A nanobody against an AlpA family transcriptional regulator

A helical tryptophan, flanked along its helix by glutamates and a glutamine, marks the site addressed here on an AlpA family transcriptional regulator from Pseudomonadota. All structures and binding outcomes below are computed predictions, and none comes from an assay.

Target sequence: MNPSNSGAPAQRESFLRLPAVEQQTGLKKSAIYAGAKVGRFPQPVRLSRRCVVWRDSEIQQWIAERVAASQAPNATNSGAMLK

Starting nanobody: QVQLVESGGGLVQAGGSLRLSCAVSGRTFSAIILGWFRQAPGKEREFVAGIRLVGGTTYVADSAKGRFTISRDNAKNSVYLQMDSLKPEDTALYYCAAITRWRRYISKDEEDYDYWGQGTQVTVSS

Computed backbone of the complex, before any changes:
Amino acid sequence: MNPSNSGAPAQRESFLRLPAVEQQTGLKKSAIYAGAKVGRFPQPVRLSRRCVVWRDSEIQQWIAERVAASQAPNATNSGAMLK
Amino acid sequence: QVQLVESGGGLVQAGGSLRLSCAVSGRTFSAIILGWFRQAPGKEREFVAGIRLVGGTTYVADSAKGRFTISRDNAKNSVYLQMDSLKPEDTALYYCAAITRWRRYISKDEEDYDYWGQGTQVTVSS
Repeated sequence: MNPSNSGAPAQRESFLRLPAVEQQTGLKKSAIYAGAKVGRFPQPVRLSRRCVVWRDSEIQQWIAERVAASQAPNATNSGAMLK
Repeated sequence: QVQLVESGGGLVQAGGSLRLSCAVSGRTFSAIILGWFRQAPGKEREFVAGIRLVGGTTYVADSAKGRFTISRDNAKNSVYLQMDSLKPEDTALYYCAAITRWRRYISKDEEDYDYWGQGTQVTVSS
């Protein structure tokens, strides 16, 4: 947290449960967990033994990076990160 | 395995410039973030600058802001640190390091970096 920026806009972090992550990323459960396990997908936040969520902001940034990678034929090979 | 090889270090007069290079290779791939760290004699290693390899977002430490620029060359699988207006206090061994697990922010914490180069010496004389 950066408390010296108390004037920052109300920055609300939302948690997404697995179904929302699947819907927003287009990935299925197995790909999401496999990607997180090997460090190629955002790490979940464990709120309890049975409650695992993802930060919405991280999911959105990951999505934006995937889109950028797919649209930049001369830029990067980062699209291979999930293969 | 990611392998990192730094080059471009040397001796330079104060006010001068150097460009460091970090060549990235390995058996398996996918550095997410590359960072430059430096360590002066008798001091702790400190973060200098970092770049996300997808999208090219950069972050430069306050001590180097305005003087150092980090960039990348996708065709050469290389990351560069352009160092301008060098000062004697910039004298240090400069390391390239990589984060290979996805994270949102470029980390300044050396323990988050999984792979390290051997370093290249930069010496700035007055």

Numbering is sequential along each chain, with no antibody scheme applied. Initially, binder W102 in CDR3 lies against target W62, P42, E58 and Q61, hydrogen bonds to E65, and pairs its backbone with that of G39. Binder R101 and R104 flank it, while R52 in CDR2 forms a salt bridge with target E65. Each candidate is made from, and compared with, the best design so far, the incumbent.

Following S30L, R101M and W102T, the complex is predicted to be less stable. No reliable pose emerges. Threonine cannot cover the surface that W102 does, and methionine cannot replace the hydrogen bond from R101 to the target K37 backbone, though neither edit is tested alone.

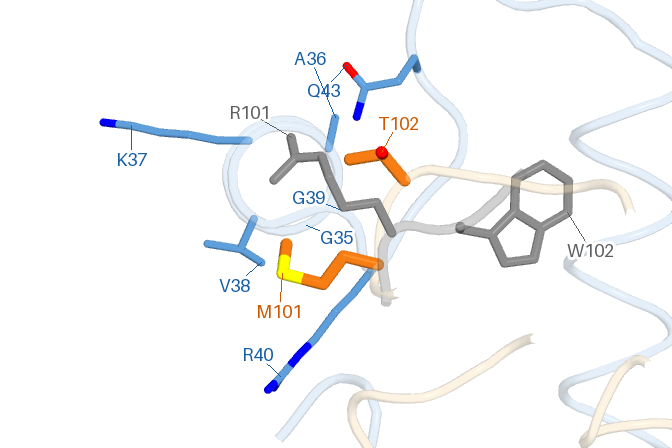
W102T and R101M near target K37, G39 and R40, with old side chains gray, new ones orange and target residues blue. Throughout, dashed lines are the polar contacts of just the one model drawn; the discussion ignores those that don't recur across predictions.

Engineered into the incumbent, I32V, V54L and R101F loosen predicted binding, and the pose is again uncertain. Binder I32 has no persistent contact to lose, so the likelier causes are extra bulk at position 54, beside target E65, or removal of R101's hydrogen bond.

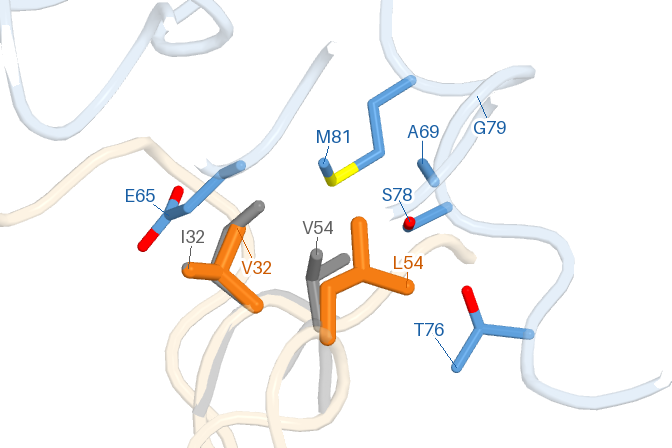
V54L and I32V near target E65 and A69.

If R52Q is introduced, predicted binding is impaired. Neutral glutamine cannot keep the salt bridge to target E65, and the model finds no dependable placement. This single edit suggests that the charge pair helps anchor CDR2.

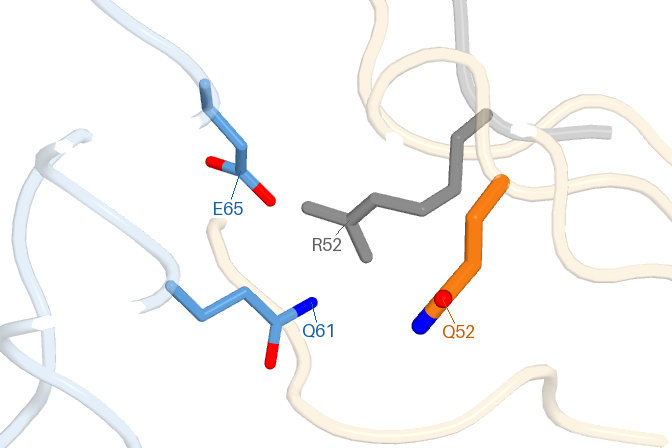
R52Q beside target Q61 and E65.

With S30R and R52S, the binder is expected to bind less avidly. The pose is unresolved and the arginine that pairs with target E65 is gone again. A new one in CDR1, where S30 only grazes target R40, apparently does not compensate.

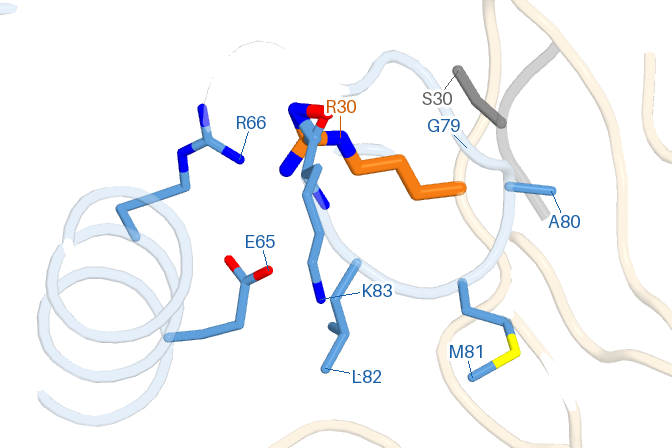
S30R near target E65, R66 and M81.

Following F29D, the modelled complex is far more stable, and this candidate becomes the incumbent. The CDR1 phenylalanine has no lasting target contact, whereas the aspartate rests against target A69 in a different pose. That small contact hardly explains the gain, which may owe more to the repositioning.

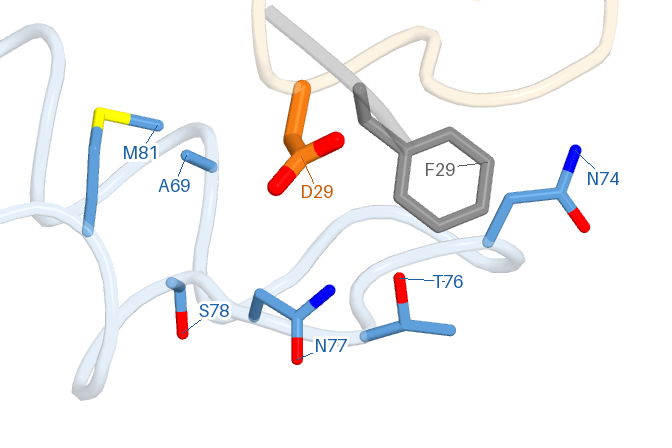
F29D near target A69, N74 and M81.

Built into the incumbent, V54A and G55L greatly tighten predicted binding and are carried forward. Binder A54 still touches target E65, while L55 covers A64 and E65 where glycine made no stable contact. As the pose shifts, the backbone hydrogen bond to target Q61 passes from binder position 54 to R104, and binder D29, I32 and R52 give up packing against target A69, E65 and Q61, respectively. Moving nonpolar bulk along CDR2 plausibly fits the helix better, but the edits cannot be credited separately.

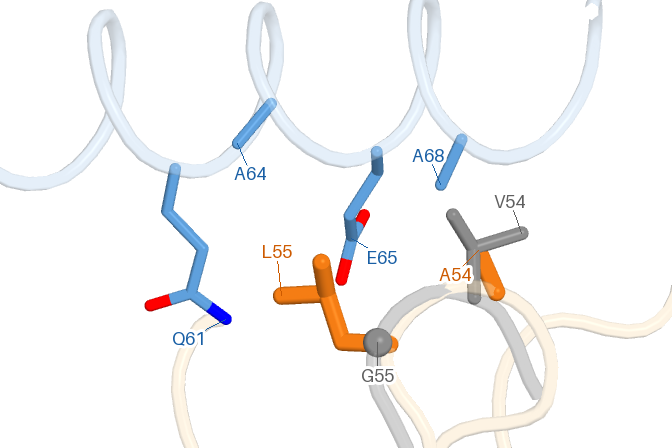
V54A and G55L beside target Q61, A64, E65 and A68.

If R101Y and I106L are introduced, the prediction is weaker binding. Tyrosine lies on target G39 as arginine does, and binder position 106 loses a marginal contact with target S4. Binder W102 even gains target F41 in the shifted pose, so the contacts leave the decline unexplained.

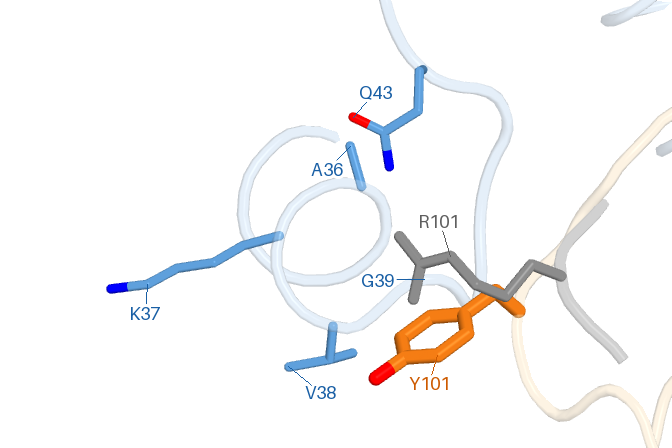
R101Y near target K37, V38 and G39.

With R27W, R104Q and Y105E, the binder is predicted to bind more avidly, and the candidate takes over as incumbent. Binder Q104 keeps the hydrogen bonds to target S57 and, through its backbone, Q61, trading a side-chain bond to Q61 for one to R55. A neutral amide may suit that positive neighbour better than arginine does. However, the pose also shifts and position 105 leaves target S4 and N5, so the cause is uncertain. Position 27 makes no sustained contact before or after.

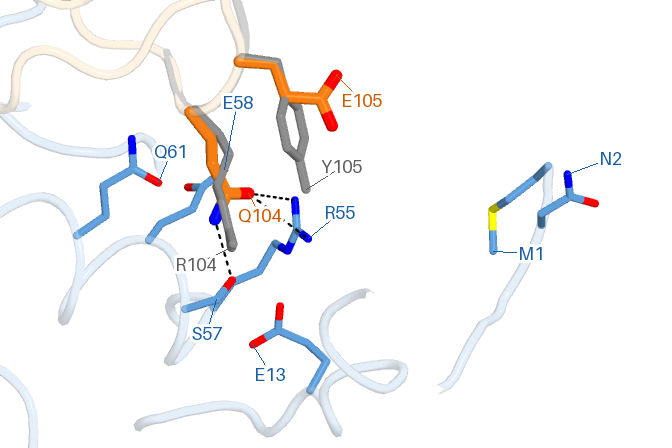
R104Q and Y105E near target R55, S57, E58 and Q61.

Following T100Q, R101Y and Q104L, the computed complex is far less stable. Binder position 100 still only skims target G39. Y101 lies against target V38 and G39 without arginine's hydrogen bonds to the K37 and V38 backbone, and L104 touches E58 and Q61 but bonds to none of R55, S57 and Q61. Exchanging polar bonds for packing on both sides of W102 probably accounts for the loss.

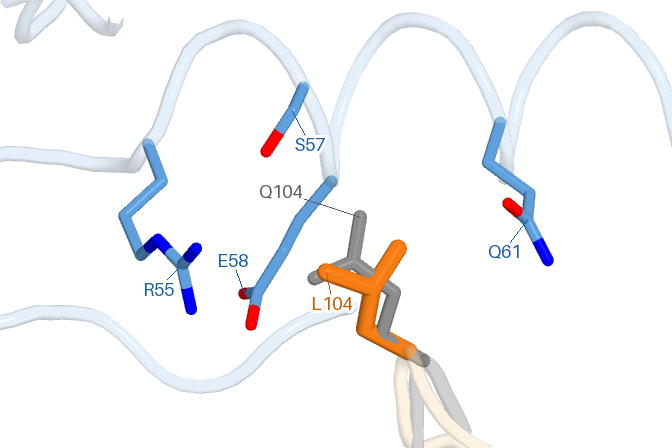
Q104L beside target R55, S57, E58 and Q61.

Placed in the incumbent, T28N leaves predicted binding essentially unchanged and is not kept. The CDR1 asparagine brushes target N77 and S78 as well as A80 and M81, but these contacts with the target's tail remain faint.

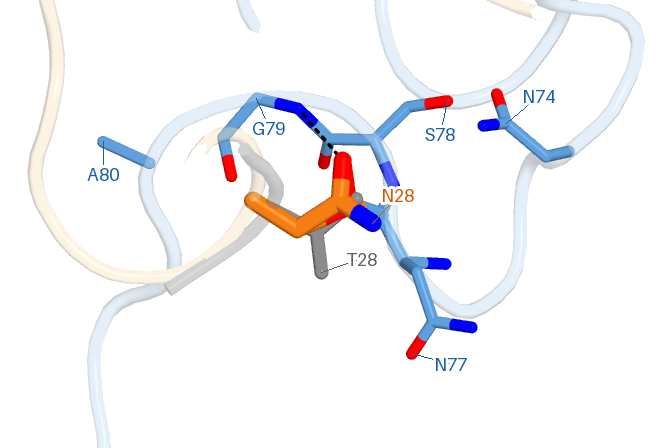
T28N near target N77, S78 and A80.

If W102Y is introduced, predicted binding suffers. Tyrosine keeps the backbone pairing with target G39 and the packing on P42, E58, Q61 and W62. It loses the hydrogen bond to E65, bonding instead to Q61 and the E58 backbone, and binder R52 also bonds to Q61. These new bonds seem unable to make up for the indole's larger surface and its link to E65.

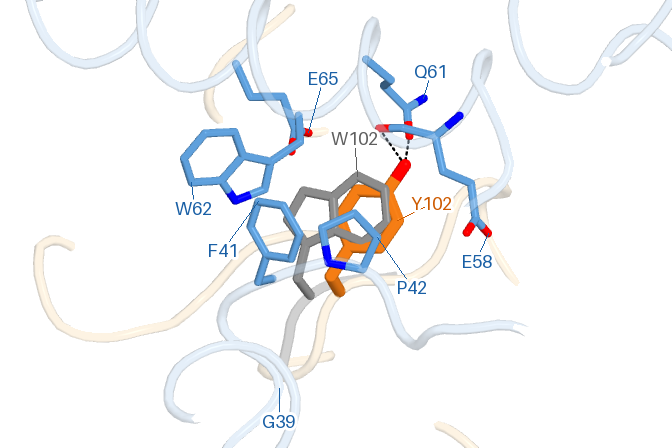
W102Y among target G39, P42, E58, Q61, W62 and E65.

With A54I and L55I, the binder is expected to hold the target less tightly. Binder position 54 moves from target E65 to A69, position 55 loses A64, and R101 loses its bond to the V38 backbone. Adjacent β-branched side chains may fit the helix poorly and displace the binder.

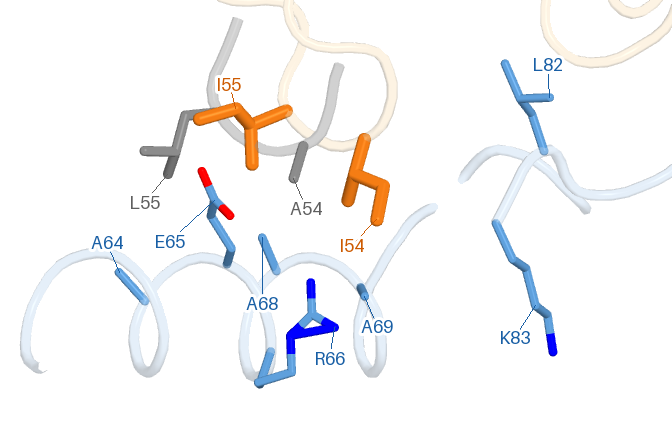
A54I and L55I near target A64, E65 and A69.

Following D29Q, the modelled complex is about equally stable, so the incumbent stays. A glancing contact with target R40 becomes a backbone hydrogen bond as the pose shifts. Aspartate's charge therefore appears dispensable here.

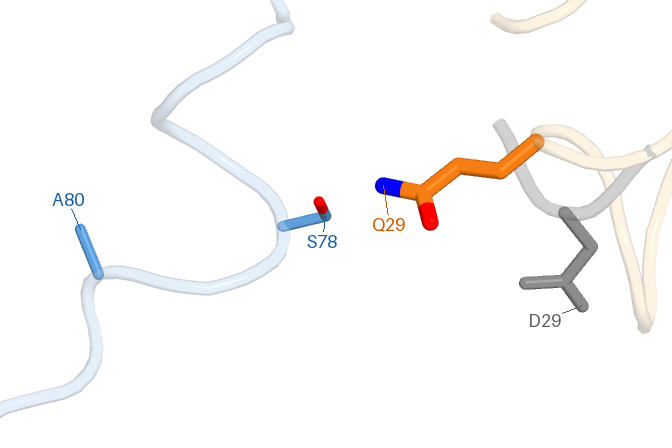
D29Q near target S78 and A80.

Added to the incumbent, S30T roughly preserves predicted binding and is set aside. Both side chains only graze target R40, leaving the extra methyl group little to do.

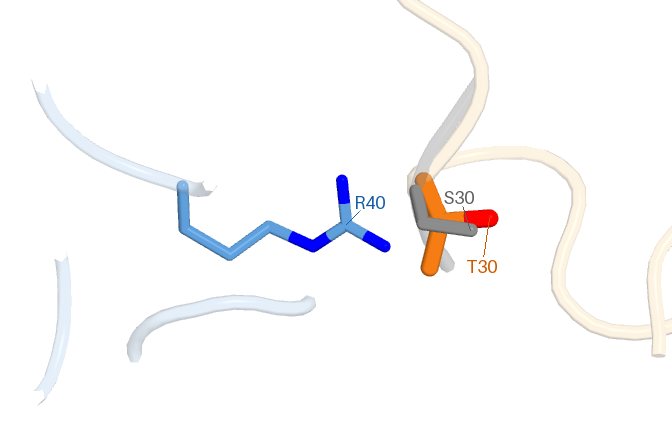
S30T beside target R40.

If T28V is introduced, the prediction is no appreciable change, and threonine stays. Valine drops the faint contacts with target A80 and M81, which suggests they contribute little.

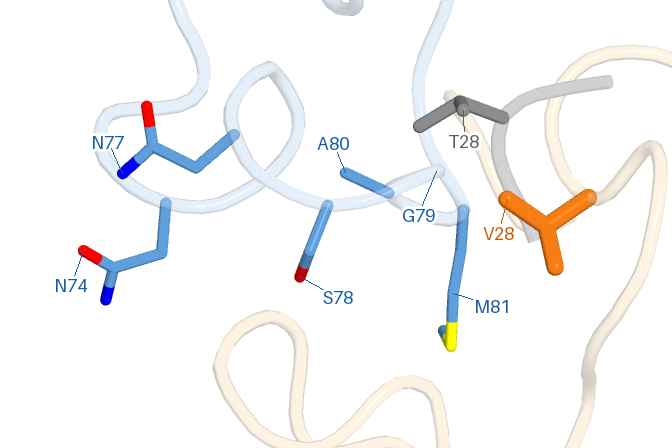
T28V near target A80 and M81.

With L55M, the binder is predicted to bind much as before, and leucine is retained. Methionine keeps target E65 but leaves A64, while binder Q104 gains a hydrogen bond to Q61. The two changes may offset each other.

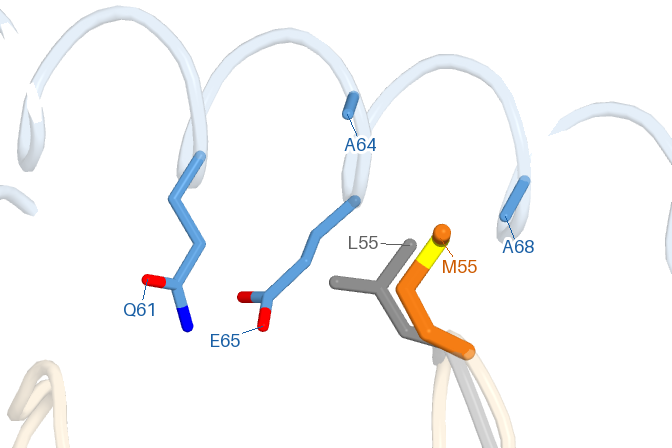
L55M beside target Q61, A64 and E65.

The best design overall carries R27W, F29D, V54A, G55L, R104Q and Y105E. Its predicted binding is far better than that of the start, with a confidently modelled interface that also includes hydrogen bonds from binder framework residues N74 and N77 to target N74.

Final nanobody: QVQLVESGGGLVQAGGSLRLSCAVSGWTDSAIILGWFRQAPGKEREFVAGIRLALGTTYVADSAKGRFTISRDNAKNSVYLQMDSLKPEDTALYYCAAITRWRQEISKDEEDYDYWGQGTQVTVSS

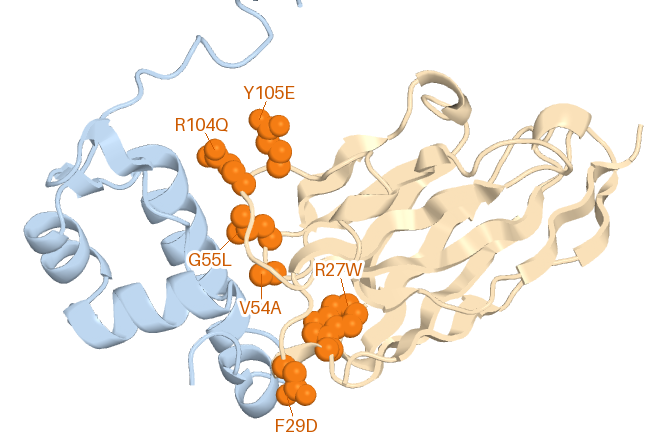
The whole final complex, with the target pale blue, the binder pale orange and side chains that differ from the start as orange spheres.

The predictions favor tryptophan at binder position 102, against target P42 and W62 and bonded to E65, and arginine at 52 to pair with the same glutamate. They favor arginine at 101 for the target K37 and V38 backbone, and a polar side chain such as glutamine at 104 for R55 and S57, although both positions are only ever edited alongside others. Along target A64 and E65, the preferred combination is alanine at binder 54 with leucine or methionine at 55. In CDR1, aspartate is favored over phenylalanine at 29, with glutamine serving about as well, and positions 28 and 30 tolerate modest changes. The edits to avoid, on these predictions, are those that shrink W102, neutralize R52, replace the hydrogen-bonding side chains at 101 and 104 with hydrophobic or aromatic ones, or put isoleucine at both 54 and 55.